User: The target is a DUF4248 domain-containing protein from Bacteroides: MYYPDQPFLIRTYKKSELAHLYNPNVCLKVALQILRRWIVYNLPLLQELEQEGYRARNRLLSPRQVATIIRYLGEP
The starting design is an 80-residue minibinder: QQQKSKAKGGGMSYEQLLEEELANLDQDIEDAEQMLYDVKSYHKDDSEPVKKVIKKLEKDLKQYKKERKEAKKELKKAQQ

A model of the two together, with the target as the first chain:
Amino acid sequence: MYYPDQPFLIRTYKKSELAHLYNPNVCLKVALQILRRWIVYNLPLLQELEQEGYRARNRLLSPRQVATIIRYLGEP
Amino acid sequence: QQQKSKAKGGGMSYEQLLEEELANLDQDIEDAEQMLYDVKSYHKDDSEPVKKVIKKLEKDLKQYKKERKEAKKELKKAQQ
Repeated sequence: MYYPDQPFLIRTYKKSELAHLYNPNVCLKVALQILRRWIVYNLPLLQELEQEGYRARNRLLSPRQVATIIRYLGEP
Repeated sequence: QQQKSKAKGGGMSYEQLLEEELANLDQDIEDAEQMLYDVKSYHKDDSEPVKKVIKKLEKDLKQYKKERKEAKKELKKAQQ
């Protein structure tokens, strides 16, 4: 296997799915914690996501929210 | 954000539906509390954007706890 990453598709993701893609070597609870902190620590990202309907309770991320996260944090 | 699964859970009792709602609300409260803690811990200034996020999270937490109180009341009635 040569070394390109798998293509990342912009689509609906579970928050847990995206968290795992960013940090695959930790348990899911820790991966979610890390993703939340990355979002919260980047206030412009958090504010833009909230304008797009992001809430702490949501389990799904819309394609728009996923695109916004990737724009700030990079592709997983 | 209320999910309706009644049609798919035809064998699920009203009591079981309330228990599931309570578990979801407990998770919602935990998620909001963790986010509130992280916001306050990292953004220690009193800037307007930070205050707005905190105020919204606190409002959400108050609402979730109210919903949990009501669901617990309904569960208690269903168990009698």
Where do they meet?

Advisor: Two binder helices lie across a site that combines a hydrophobic patch (target V40, Y41, L43, L46 and A56) with arginines (target R36, R37, R55, R57 and R59). Binder M35, V39, Y42, H43 and V53 cover much of the patch, while binder D28, D38 and D60 form salt bridges with the arginines. Every structure and outcome here is a computational prediction, not a measurement.

User: What does the swap K6G do?

Advisor: It scores level with the start, which remains the working design. Binder position 6 lies in a loop, where neither lysine nor glycine keeps a lasting contact with the target.

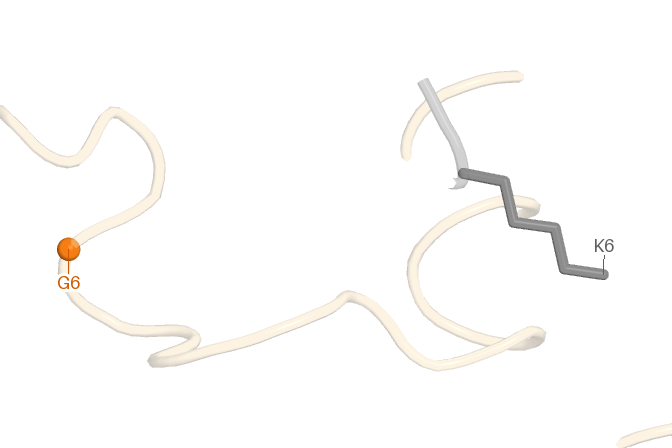
K6G, with the old side chain gray and the new residue orange; target residues, blue in close-ups, are too distant to appear. Here and below, any dashes link polar atoms that lie close in one sampled model; the description keeps to bonds found in a majority of the models.

User: What about D31S, Y42T and V53F together?

Advisor: That design ranks far lower and is dropped. In the first helix, binder D31 rests on target A56 and binder Y42 on target Y41; in the second, V53 meets target L46. With the swaps, the binder cannot be placed reliably. Lost aromatic contact or crowding by phenylalanine might be responsible, but the effects cannot be separated.

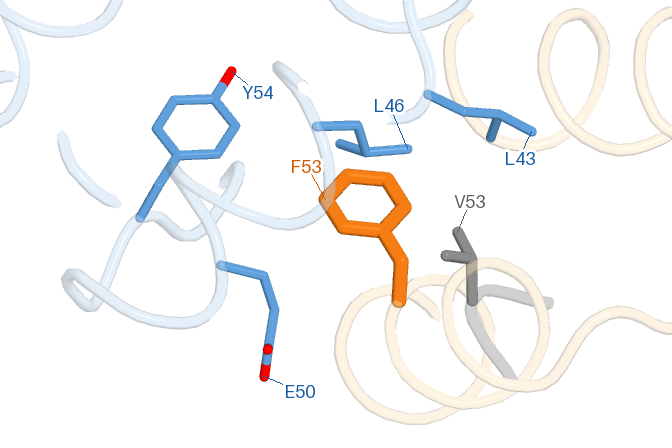
V53F with target L43, L46, E50 and Y54.

User: And Q2D with M35L?

Advisor: The pair scores far below the working design, with no dependable binding arrangement. Binder Q2 is a loop residue off the interface, whereas M35 reaches from the first helix to target V40, L46 and A56. That makes the shorter, branched leucine the likelier cause, though it is not isolated.

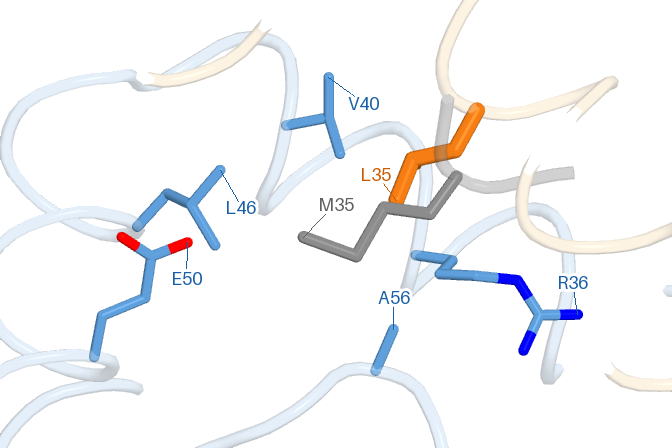
M35L with target R36, V40, L46, E50 and A56.

User: How do D28A, Y37K and K56R fare?

Advisor: They rank higher, and all three enter the working design. In the first helix, binder A28 still touches target R57 but gives up the salt bridges to target R57 and R59, while position 37 stays off the interface. In the second, binder R56 now leans on target R55 despite their like charges. No single swap can be credited, but those salt bridges appear dispensable.

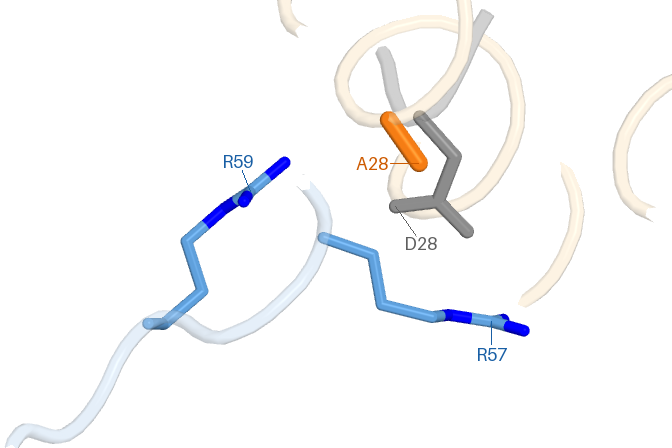
D28A with target R57 and R59.

User: What happens with D31T alone?

Advisor: It scores above the working design and is kept. Binder D31 only grazes target R36 and A56 at this stage, whereas threonine settles against both, and binder Y42 gains contact with target V40. Threonine's methyl group probably suits the alanine and the arginine's hydrocarbon stem better than a carboxylate does.

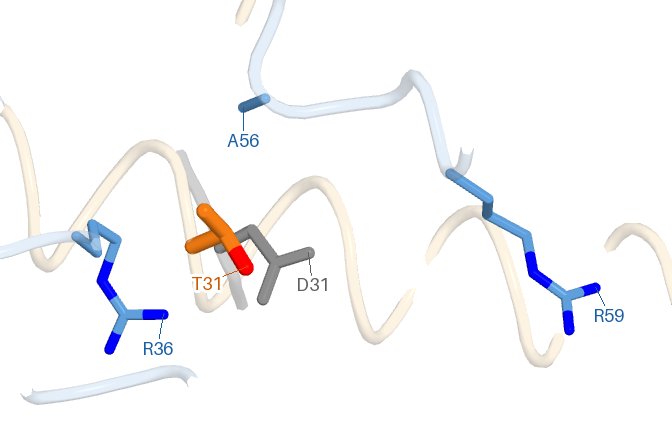
D31T with target R36, A56 and R59.

User: What comes of E20S, M35Q and R56F?

Advisor: This design ranks far lower, and its placement is uncertain. Binder E20 has no regular target partner, R56 lies near target R55, and M35 nestles against target R36, V40 and A56. Polar glutamine plausibly fits that largely nonpolar spot poorly, although the other swaps may contribute.

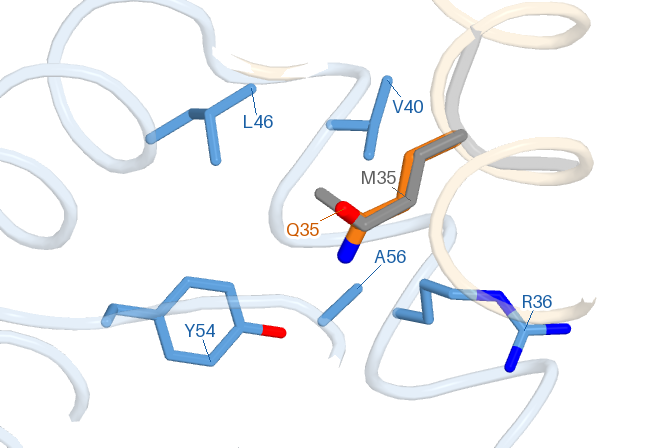
M35Q laid onto the earlier design's pose, with target R36, V40, L46, Y54 and A56.

User: And E21Q plus L25V?

Advisor: Together they score far below the working design. Both original residues, in the binder's first helix, just brush target R57. Afterward the binder sits differently, with Q21 against target L9 and I10 and hydrogen bonded to the latter's backbone, and V25 skimming target L9. The faint original contacts do not explain such a shift.

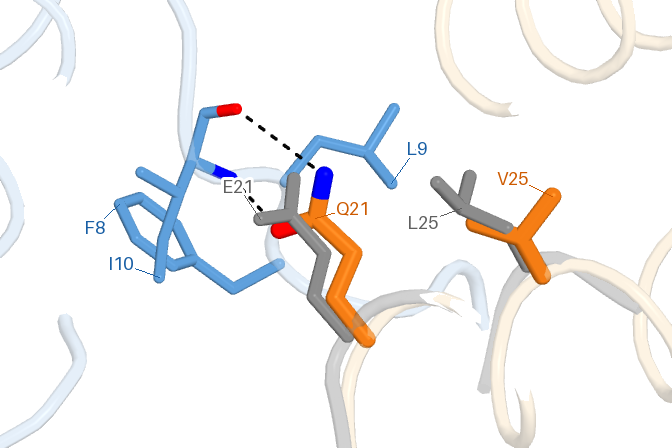
E21Q and L25V, with the old binder laid onto the new pose beside target F8, L9 and I10.

User: Where do D38N and Y64I land?

Advisor: Far lower in the ranking, without a trustworthy model of the complex. Binder D38 lies against target V40, while Y64, in the second helix, rests on target R57 and hydrogen bonds to its backbone. Isoleucine has neither tyrosine's ring nor its hydroxyl, which may matter, but D38N could share the blame.

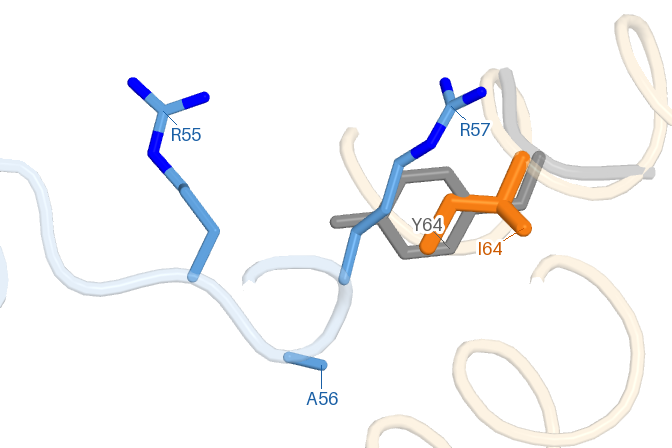
Y64I laid onto the earlier design's pose, with target R55, A56 and R57.

User: What about A32T with D38L?

Advisor: The design ranks about even, so neither swap is kept. Binder position 32, in the first helix, hardly reaches target A56 either way. Binder L38 keeps aspartate's contact with target V40 and adds target R37. Other contacts appear too, but binder Y64 loses its hydrogen bond, so gains and losses may cancel.

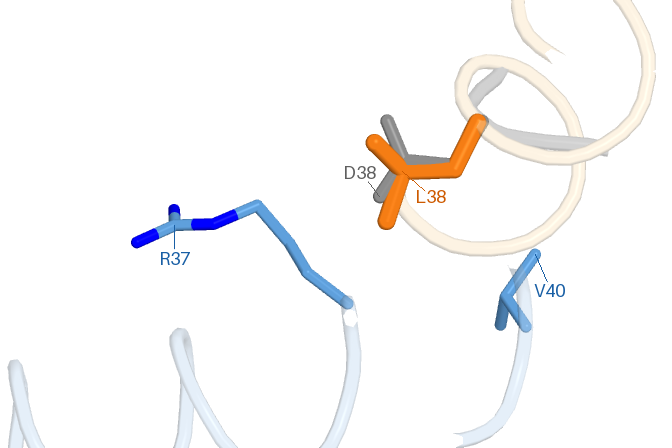
D38L with target R37 and V40.

User: And A32Q?

Advisor: It scores much the same as the working design, which stands. Like alanine, glutamine only skims target A56, so the longer side chain seems to find nothing more to hold. Some contacts elsewhere lapse, including binder V53 with target L46, at no evident cost.

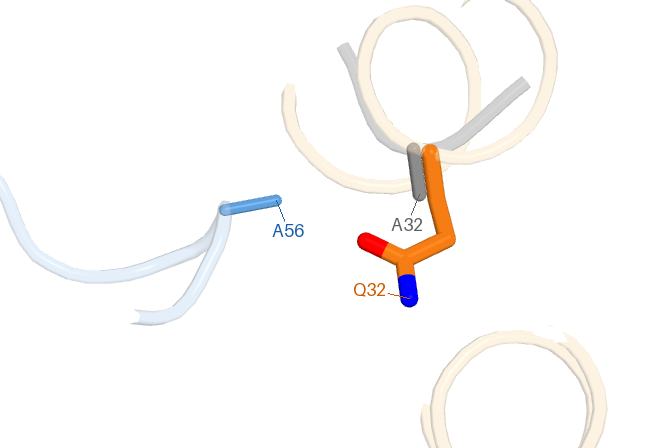
A32Q with target A56.

User: How do M12S, N24D and A28D compare?

Advisor: They rank lower. Binder loop position 12 remains off the interface. In the first helix, D24 makes a backbone hydrogen bond with target R59, which asparagine only brushes, and D28 restores the salt bridges to target R57 and R59. Binder Y64, however, loses its hydrogen bond to target R57. The added polar contacts bring no net predicted benefit.

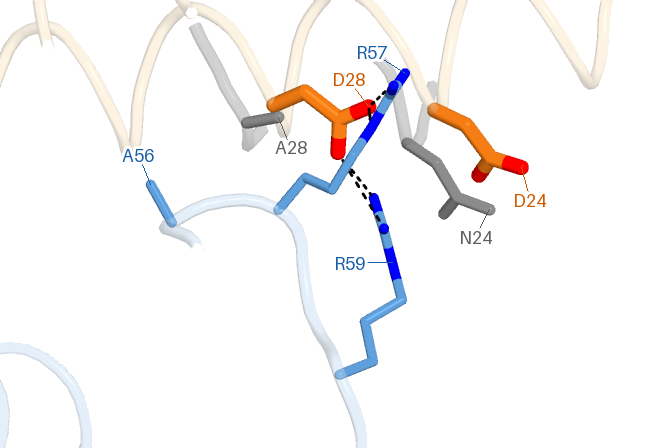
A28D and N24D with target A56, R57 and R59.

User: What does K6G do alongside Q63E?

Advisor: This pair scores above the working design, and both swaps carry forward. Neither binder position holds a lasting target contact before or after, and binder D38 slips away from target V40, so the contacts do not explain the gain. K6G alone is neutral in the starting design, which points tentatively to Q63E in the second helix. Its negative charge might complement the arginine-rich site from a distance.

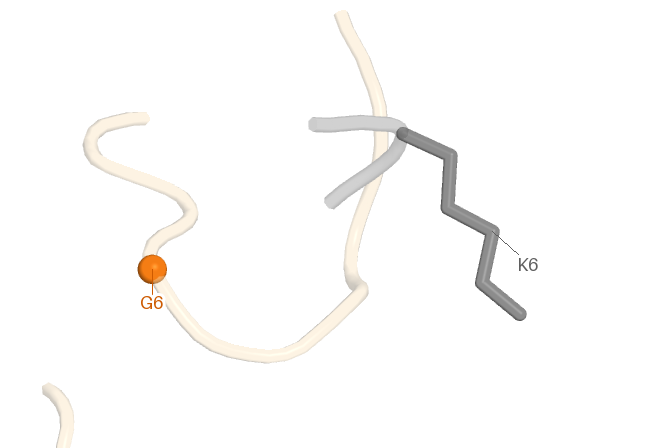
K6G, with the old binder laid onto the new pose and no target residue near enough to draw.

User: What about A28R?

Advisor: It ranks far lower. Binder A28 fits against target R57, but with arginine there no reliable complex emerges. A long, positive side chain probably both crowds and repels target R57 and nearby R59.

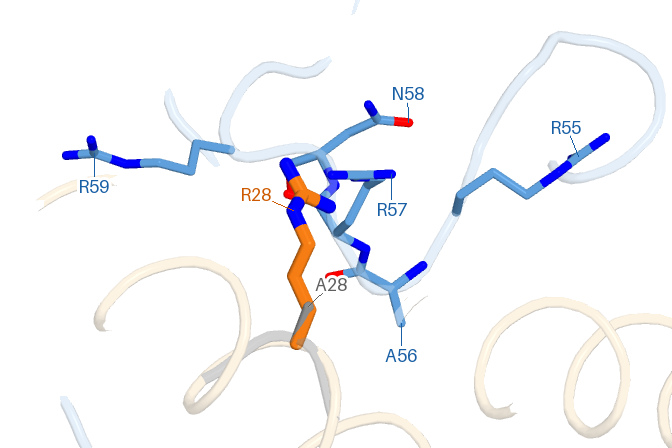
A28R laid onto the earlier design's pose, with target R55, A56, R57, N58 and R59.

User: And Q34E with V50T?

Advisor: The ranking is essentially unchanged, and so the working design stays. Binder position 34, in the first helix, grazes target R36 before and after, as position 50, in the second, does target L43. Both seem peripheral enough to tolerate replacements of similar size.

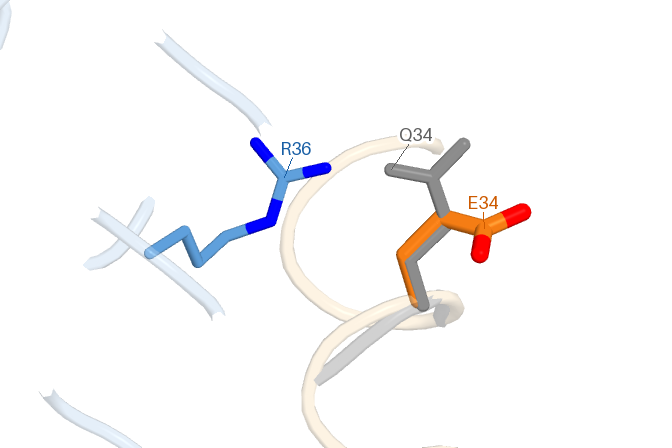
Q34E with target R36.

User: How does M35L fare with Y42F?

Advisor: That design scores below the working design. Binder L35 keeps target R36 and A56 but loses methionine's contact with target V40. Binder F42 retains target V40 and Y41 and adds R37, while binder P49 loses a backbone hydrogen bond with target Q47. Leucine's shorter reach would fit both designs containing M35L, though neither tests it alone.

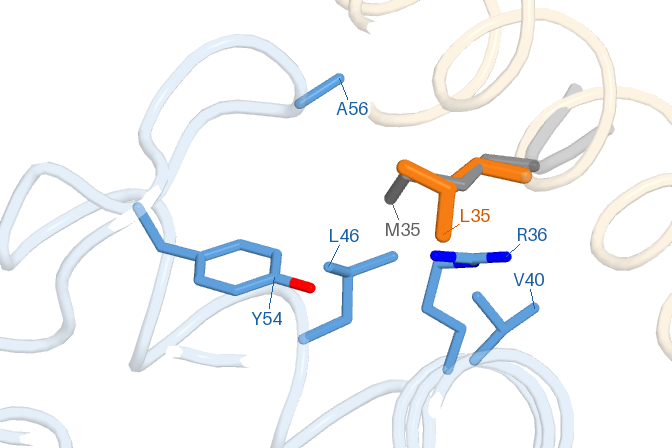
M35L with target R36, V40, L46, Y54 and A56.

User: What does A28D do by itself?

Advisor: It ranks far lower. Aspartate keeps alanine's contact with target R57 and forms salt bridges to target R57 and R59. Farther along, however, binder Y42 leaves target V40, and hydrogen bonds disappear between binder H43 and target Y41 and between binder P49 and target Q47. The salt bridges may draw the binder out of its best seating on the hydrophobic patch.

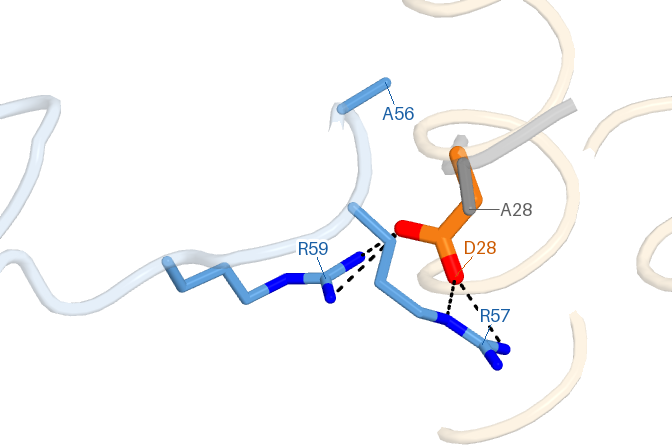
A28D with target A56, R57 and R59.

User: And K52N?

Advisor: It scores below the working design and is set aside. Binder K52, in the second helix, lightly touches target Q47, and the shorter asparagine has no regular partner. So faint a contact does not readily explain the drop.

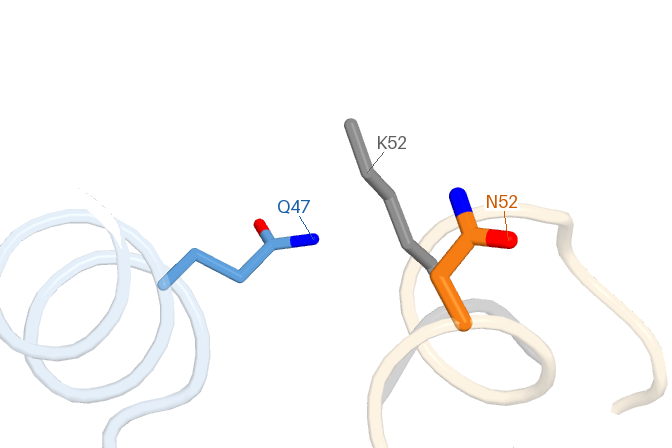
K52N with target Q47.

User: Which design ranks highest overall?

Advisor: The one carrying K6G, D28A, D31T, Y37K, K56R and Q63E, which scores far above the start and has a confidently predicted interface. Its sequence is: QQQKSGAKGGGMSYEQLLEEELANLDQAIETAEQMLKDVKSYHKDDSEPVKKVIKRLEKDLKEYKKERKEAKKELKKAQQ

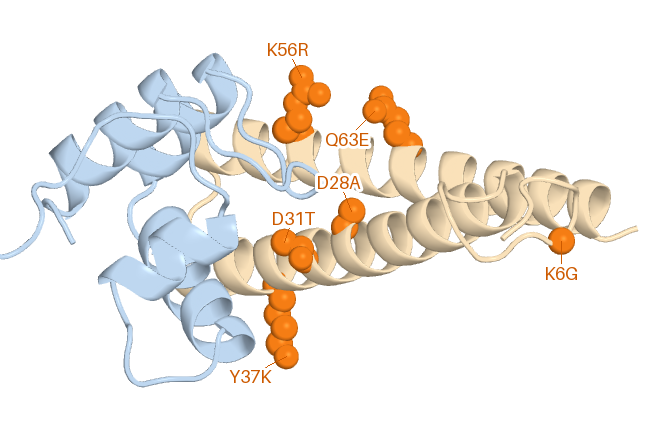
The whole final complex, with the target pale blue, the binder pale orange and side chains that differ from the start as orange spheres.

User: So what does this target want from a binder?

Advisor: The predictions favor close coverage of its hydrophobic patch. Binder M35 spans target R36, V40 and A56, and its long, flexible, nonpolar side chain looks worth keeping: every design replacing it ranks lower, though always with other swaps present. Nonpolar binder V39 meets target V40, aromatic Y42 covers target V40 and Y41, and nonpolar V53 sits against target L43, L46 and Q47.

Polar contacts surround that core. Binder H43 hydrogen bonds to the backbone of target V40 and Y41, and the backbone of binder P49 to target Q47. Target R57 is held by binder Y64, through packing and a hydrogen bond, and by a salt bridge from binder E67.

The clearest predicted preferences, backed by single swaps, are for small, uncharged side chains facing the target's A56 and R57 loop: alanine at binder position 28 and threonine at 31. The predictions disfavor aspartate or arginine at 28 and, less certainly, replacing binder M35 or removing the rings at 42 and 64. They also favor lysine over asparagine at 52. Negative charge outside the contact surface may help, but an extra salt bridge to this target's arginines need not improve predicted binding.